# Mutations in a minibinder against a *Rhodococcus* STAS domain

The target was a STAS domain-containing protein from *Rhodococcus*.

Target sequence: MACSGTEFGTTYKPRVTLAAVGSAPTRCASAEFTSERLGSGVMLVGVRGEIDLFSAPGFRDYVCTRISPEGQFILDMSKVDFIGIAGLSVLDTVHATNVRDGRTWAMICGRPVYRLLRAAGQESSYPCFASVDSALGAWHGRTA

Starting binder sequence: SERDRLVQLAVAYLEVLDDAGRDVESPRSRRLALLELRQRFPDVSEREAREIFREALEIFLERR

Co-folded model of the target and the binder:
């Protein structure tokens, strides 16, 4: 049995070669999004770069299409370098979507996100945690 | 007041912009800031949005 093709080292490898297997980053303007399903079934969406008027629509669409009907959801914004007022509207949409579906979710802020939420009087409006581990711990609780 | 809350939000926006290394006083930054504020708060006129960010910039510069 012979393999077909003449360039064995160039075309038969998977196209996923730049990022983590099965989870290539998605870019929209100055923002970059990733997603990963954790071992517990939790969907973890990562955001980095800048959330502004130009990237906010892509941010909304990416996150909302990654919110699974099953399981819990974590939005990690700890690597966001800038968030503008347009970003607040996206967070409102994400929160409303999870509340409507009865889904537990968590957000990992970073300094820019936290600062903007505090100034907007919204630091208590979202389920903010210091880390993914803190969010998971709070969901499972501790028992004596 | 509502206007005072918007001024505080505008100050925080300028602080986040500065932390990201962007020029808070550039014409492009000011135009985008006004668009973002009015998109989220559509009852705010363009004139009022400009006054909010003018006041916010004064506060921001005093704190630096």
């Amino acid at each position: 049995m012979a393999c077909s093709g003449t360039e064995f080292g160039t075309t038969y490898k998977p196209r996923v070669t730049l990022a983590a297997v099965g989870s290539a980053p998605t870019r929209c303007a100055s923002a970059e999004f990733t997603s990963e399903r954790l071992g517990s079934g939790v969907m973890l969406v990562g955001v980095r770069g800048e959330i502004d008027l130009f990237s906010a629509p892509g941010f909304r669409d990416y996150v909302c299409t990654r919110i699974s009907p099953e399981g819990q959801f974590i939005l990690d914004m700890s690597k966001v370098d800038f968030i503008g007022i347009a970003g607040l509207s996206v967070l409102d949409t994400v929160h409303a979507t999870n509340v409507r579906d009865g889904r537990t979710w968590a957000m990992i802020c970073g300094r820019p996100v936290y600062r903007l939420l505090r100034a907007a009087g919204q630091e208590s409006s979202y389920p903010c945690f210091a880390s993914v581990d803190s969010a998971l711990g709070a969901w499972h609780g501790r028992t004596a | 007041s509502e206007r005072d809350r918007l001024v505080q939000l505008a100050v925080a926006y300028l602080e986040v912009l500065d932390d990201a290394g962007r020029d808070v006083e550039s014409p492009r930054s000011r135009r985008l800031a006004l668009l973002e504020l009015r998109q989220r708060f559509p009852d705010v006129s363009e004139r009022e949005a400009r006054e909010i960010f003018r006041e916010a910039l004064e506060i921001f510069l005093e704190r630096r």

All structures and effects on binding described here were computed by a structure prediction model, and are presumably reasonable guesses rather than measurements.

## Helix 2 and its surroundings

When E36->L/R40->H was introduced into the starting binder, the first reference, the predicted complex was much weaker. On binder helix 2, E36 had hydrogen-bonded to the target backbone at L53, I85 and A86, while R40 had lain against target I85 and L88, formed a salt bridge with D92 and hydrogen-bonded to Q122. Leucine's side chain cannot hydrogen-bond, and histidine is short and mostly neutral, so either change might explain why no reliable pose emerged.

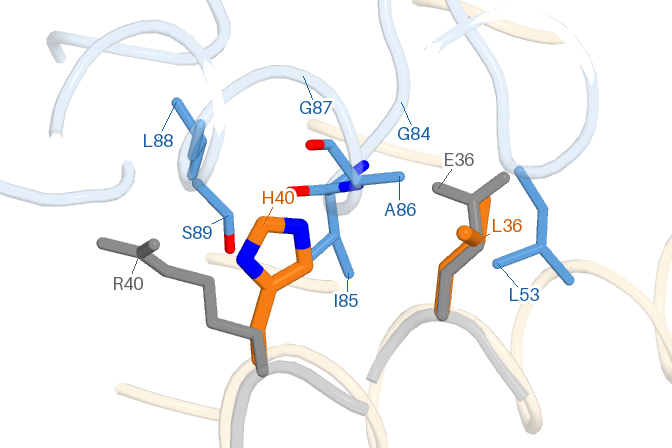
E36->L/R40->H is laid onto the earlier pose near target L53, I85, A86 and L88, with old side chains gray, new ones orange and target residues blue. Only one of the repeated predictions is pictured each time, with dashes for its possible hydrogen bonds; only those that persist from model to model count as bonds in the text.

After Q8->L/L32->F, the predicted affinity was lower. Position 8 on helix 1 still only grazed target A119, and phenylalanine rested on target F54 as L32 had. The extra hydrophobicity found no new partner, but the contacts did not explain the decline.

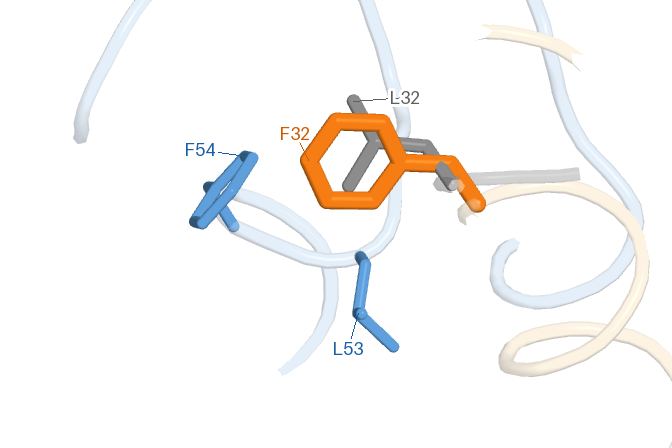
L32->F is shown beside target L53 and F54.

With R28->M/E36->M, predicted binding deteriorated sharply, and the binder could not be placed with confidence. R28 on helix 2 had merely brushed target F54, so the likelier cause was the replacement of E36 by methionine, a poor partner for backbone amides.

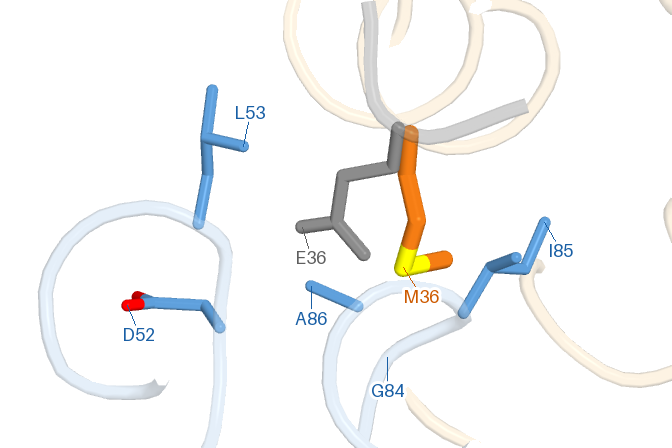
E36->M is laid onto the earlier pose near target D52, L53, I85 and A86.

For A12->E/Q39->R, the prediction was greatly weakened binding with no dependable pose. A12 on helix 1 had been just within reach of target R115, L116 and A119, and Q39 on helix 2 of target L53 and A86. Such light contacts may still have left little room for longer, charged side chains.

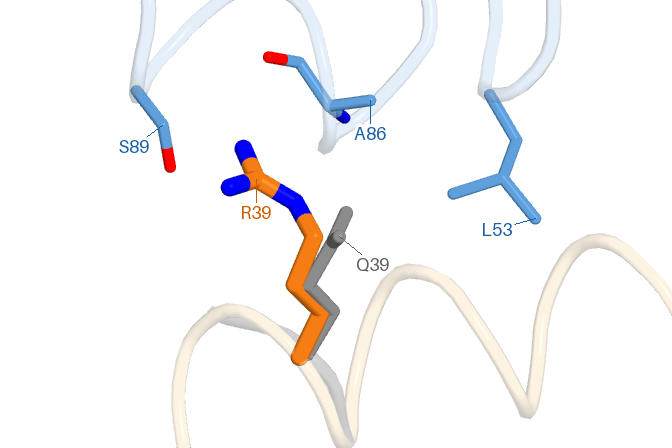
Q39->R is laid onto the earlier pose near target L53, A86 and S89.

Following L17->N/E36->M, modelled binding was strongly reduced, and the pose was again uncertain. Besides removing the hydrogen bonds of E36, this trial put a polar group where L17, on helix 1, had covered target F82. The recurrence with methionine suggested, without proving, that position 36 was sensitive.

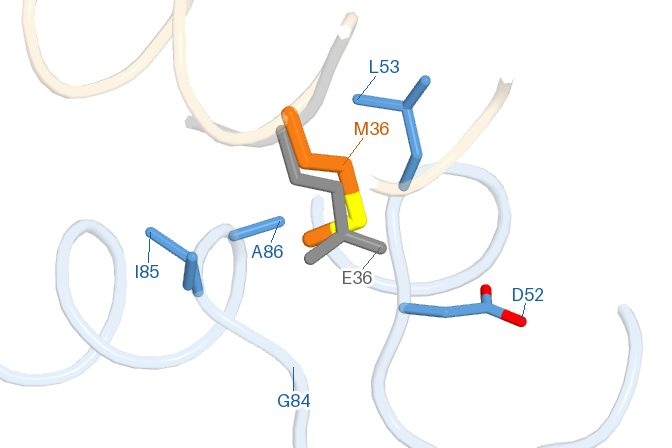
E36->M is superposed on the earlier pose beside target L53, G84, I85 and A86.

The trial of E36->Q/R40->V gave far poorer predicted binding and no settled placement. Glutamine has the shape of glutamate but lacks the charge that strengthens hydrogen bonds to backbone NH groups, and valine cannot form a salt bridge with target D92. The two effects could not be separated.

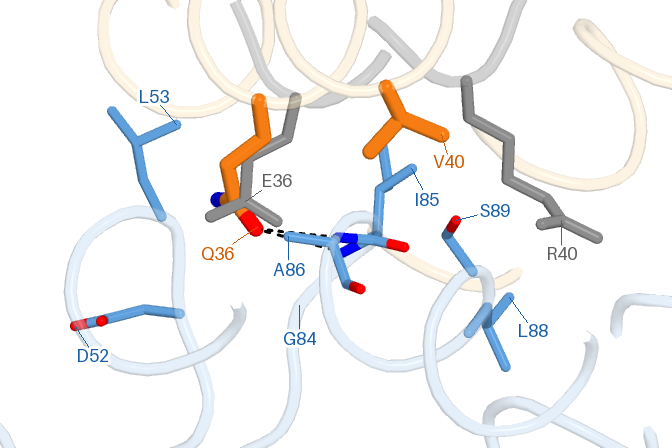
E36->Q/R40->V is shown with target L53, I85, A86, L88 and S89.

## Both helices and the connecting loop

When Q8->V/E15->W was introduced, the modelled complex was weaker. Valine skimmed target A120 as well as A119, and tryptophan lay against target R115 as E15 had. Along helix 1, A12 gained contact with target A119 and V16 traded target P112 for L116, while L9 lost L116. This shift, or the removal of a negative charge beside R115, may have been responsible.

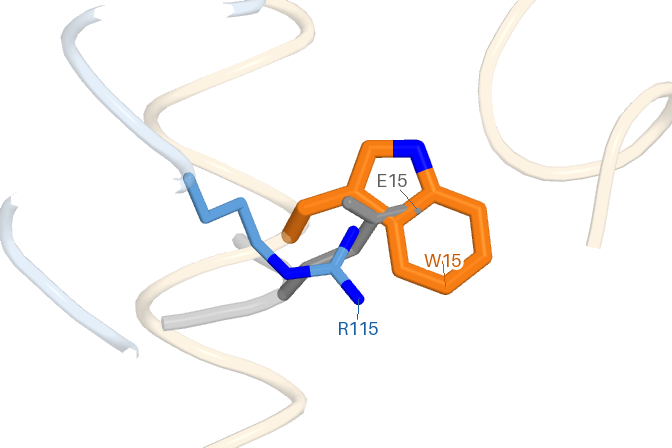
E15->W is shown next to target R115.

After Y13->H/R28->E, the predicted affinity was much higher, and both mutations were carried forward in a new reference. Y13 on helix 1 had contacted target F82, G84 and I85. The smaller histidine gave up F82, kept the others and hydrogen-bonded to the backbone of I85, while E28 made no lasting contact with the target. The new bond was the most plausible source of the gain, although the charge reversal at 28 may have contributed. In this reference, binder R40 hydrogen-bonded to target S89 instead of Q122.

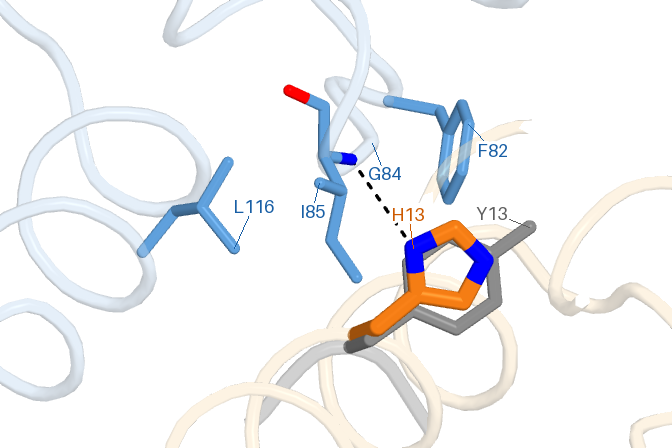
Y13->H is shown among target F82, G84, I85 and L116.

With L32->Y/L37->Y, predicted binding fell far below the reference. On helix 2, Y32 touched target L53 in addition to F54, and Y37 met target I85 as the leucine had. However, binder E15, V16 and R40 lost their respective contacts with target R115, P112 and S89, suggesting that the bulkier rings disturbed the seating of both helices.

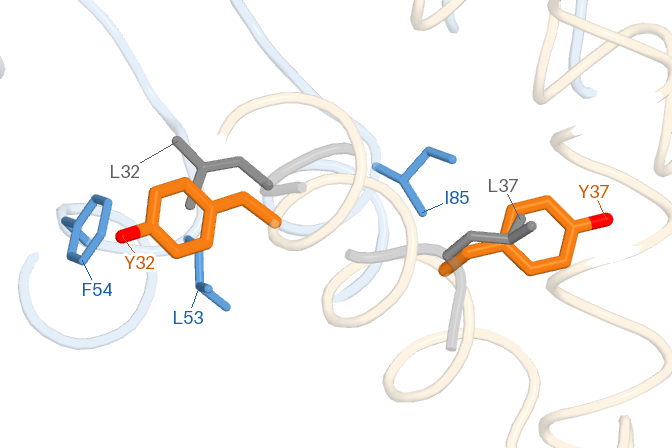
L32->Y/L37->Y is shown against target L53, F54 and I85.

For R22->M/R40->Q, the model indicated a large loss of binding. R22, in the binder's loop, had formed a salt bridge with target E50, whereas methionine only glanced against E50 and F82. Q40 stayed against target I85 and L88 and bonded to the backbone of S89, but lost the salt bridge with D92. Leaving both target carboxylates without these partners probably accounted for the result.

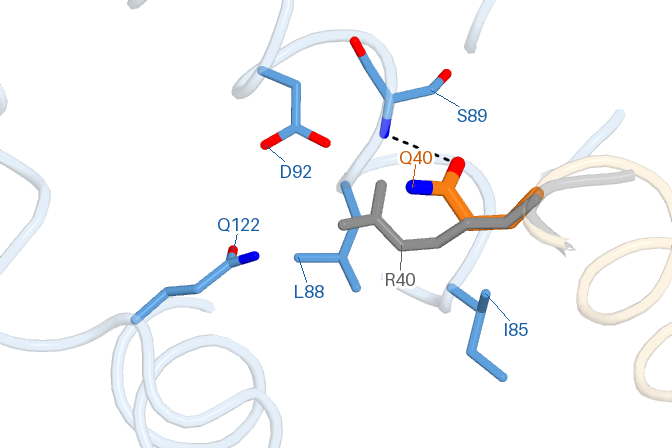
R40->Q is shown with target I85, L88, S89, D92 and Q122.

## Around target L53 and I85

Following E36->N/L37->V, predicted binding was severely reduced, with no trustworthy pose. Asparagine, shorter and uncharged, was presumably a poor substitute for E36 at the target backbone. Valine offered less reach toward target I85 and is also less favorable in a helix.

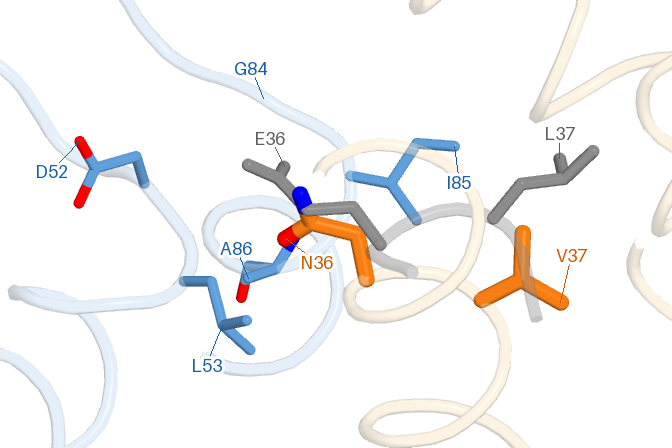
E36->N/L37->V is shown near target D52, L53, I85 and A86.

The trial of L35->K/F53->D lowered predicted binding. Lysine on helix 2 retained the leucine's contact with target L53, while binder position 53, on helix 3, lost its faint contact with target I85. Binder H13 also lost its backbone hydrogen bond, and E15 and V16 parted from target R115 and P112, although R40 drew against target S89. Replacing hydrophobic residues with charged ones may have shifted the helices.

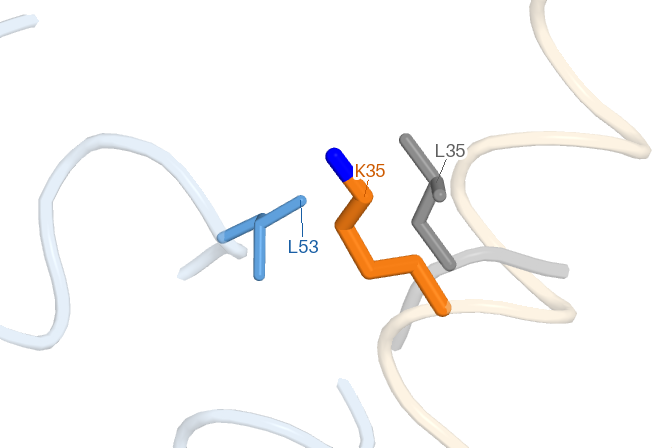
L35->K is shown beside target L53.

When L17->I/E36->D was introduced, the predicted complex was weaker. Isoleucine kept the contact with target F82. Aspartate still bonded to the target backbone at I85 and A86 but no longer at L53, and binder R40 lost its bond to target S89. New contacts from binder V16 to target L116 and from R22 to target F82 did not compensate. Alone among the replacements for E36, aspartate retained a pose, suggesting that the carboxylate anchored the binder and that glutamate's length extended its reach.

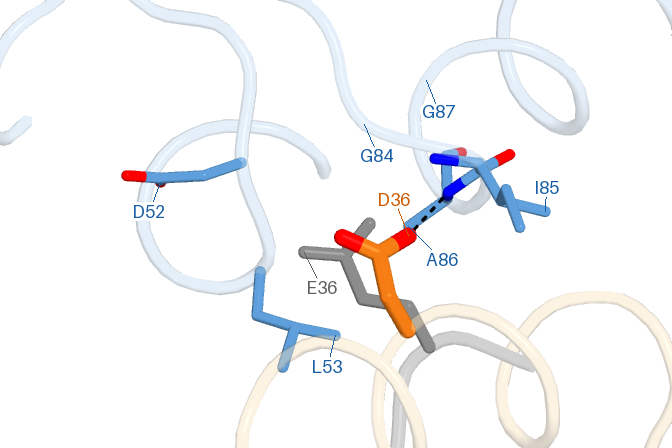
E36->D is shown with target D52, L53, G84, I85 and A86.

After L35->A/L37->P, the computed affinity was far lower, and no convincing arrangement was found. Alanine removed most of the side chain that had met target L53. Proline, replacing a leucine that had met target I85, probably distorted helix 2 immediately beside E36.

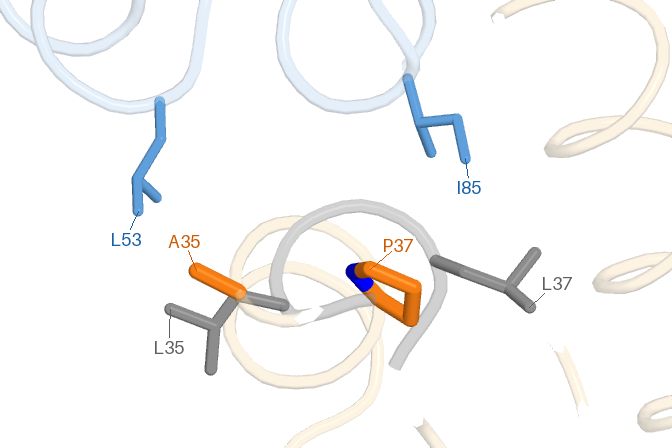
L35->A/L37->P is shown near target L53 and I85.

With L9->Y/L37->K, predicted binding deteriorated, and the binder adopted a different pose. L9 on helix 1 had nestled among target I85, L88, L116 and A120, but tyrosine met target L53 instead, and K37 held no persistent contact. The hydrophobic patch may have been too confined for tyrosine, or lysine unsuited to I85.

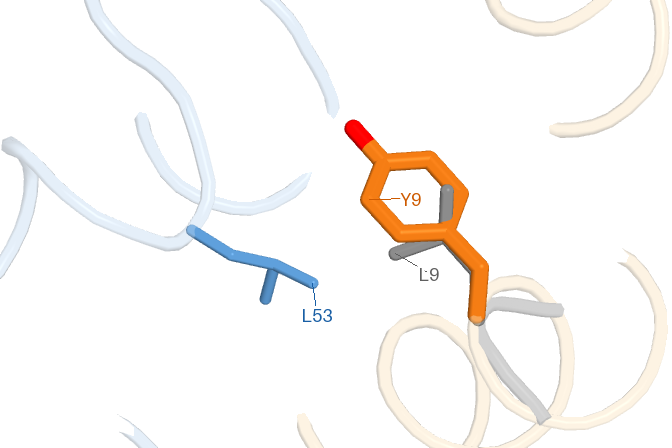
L9->Y is shown near target L53, with the old binder laid onto the new pose.

For L35->N/R40->K, the prediction was much weaker binding. Asparagine scarcely reached target L53. Lysine preserved the salt bridge with target D92 and the contacts with I85 and L88, but not the bond to S89, and binder E15 slipped from target R115. A positive charge at 40 was thus not enough in this pair, perhaps because arginine's broader hydrogen bonding or the hydrophobic cover on L53 also mattered.

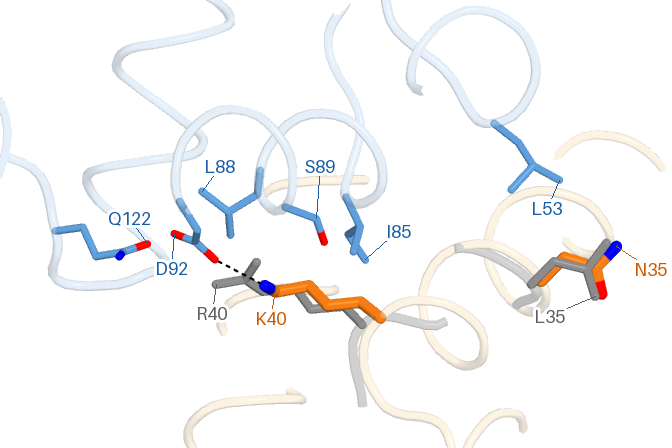
L35->N/R40->K is shown with target L53, I85, L88, S89 and D92.

## Helix 1 and the adjoining loop

Following D19->N/R22->Q, modelled binding was greatly reduced. The salt bridge from D19 on helix 1 to target R115 dwindled to a slight touch, and that from R22 to target E50 became a hydrogen bond. Binder E15 also left R115, and R40 lost its bond to target S89. The combined loss of charge pairing was a plausible cause, though neither mutation was tested alone.

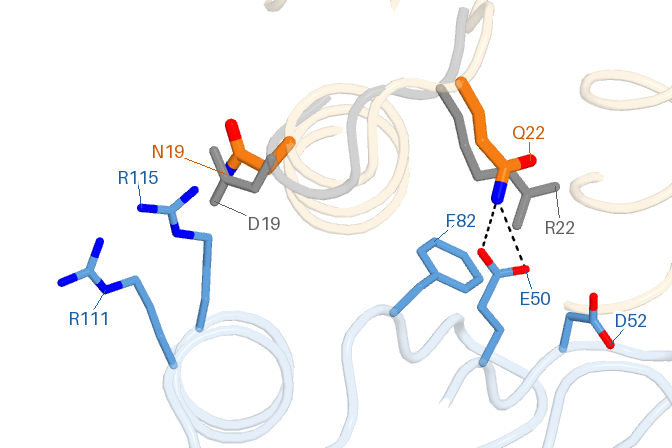
D19->N/R22->Q is shown with target E50, D52, F82, R111 and R115.

The trial of V16->L/R22->Y improved predicted binding, and the variant became the reference. Leucine kept the valine's contacts with target F82, P112 and R115 and extended to L116, apparently filling this surface better. Tyrosine both lay against target E50 and hydrogen-bonded to it, so a salt bridge there was dispensable in this setting. Binder R40 exchanged its bond to target S89 for a packing contact, and E15 no longer lay against target R115, although the final model showed a salt bridge between them. The gain could not be assigned to either mutation alone.

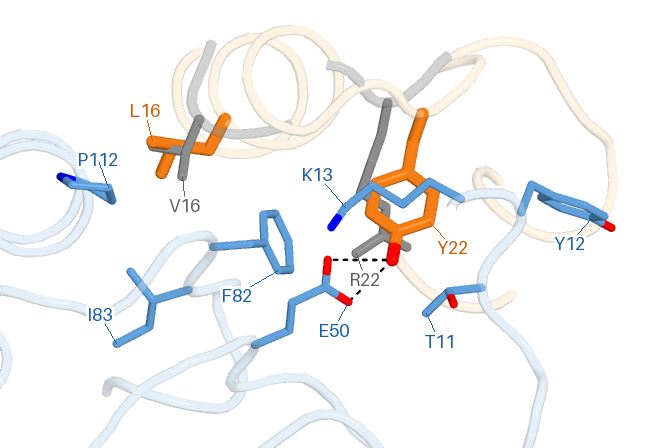
V16->L/R22->Y is shown with target E50, F82, I83 and P112.

## The interface as a whole

The best design carried Y13->H/V16->L/R22->Y/R28->E. It was predicted to bind far better than the starting binder, and its interface was modelled with confidence.

Final binder sequence: SERDRLVQLAVAHLELLDDAGYDVESPESRRLALLELRQRFPDVSEREAREIFREALEIFLERR

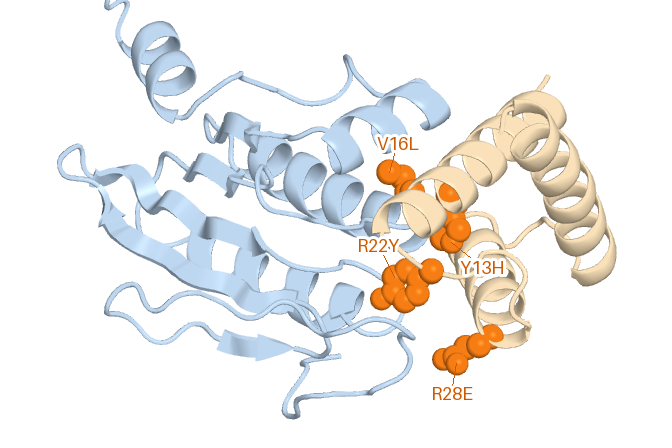
The final complex is shown with the target pale blue, the binder pale orange and the side chains that differ from the start as orange spheres.

Because every trial paired mutations, the preferences at single positions remained inferences. The predictions favored a polar center, with binder E36 bonded to the target backbone at L53, I85 and A86, and H13 to that of I85. Around it they favored aliphatic side chains on the binder: L9 in the patch formed by target I85, L88, L116 and A120, L16 between target F82 and L116, L17 on F82, L32 on F54, L35 on L53 and L37 on I85. At the edges they favored arginine at 40 for target D92, acidic residues at 15 and 19 for target R115, and at 22 a large hydrogen-bond donor, tyrosine or arginine, for target E50.

The predictions disfavored variants that removed the carboxylate at 36 or replaced R40, and those with aromatic rings at 9, 32 or 37, polar residues at 35, proline within helix 2, or long charged side chains at 12 and 39.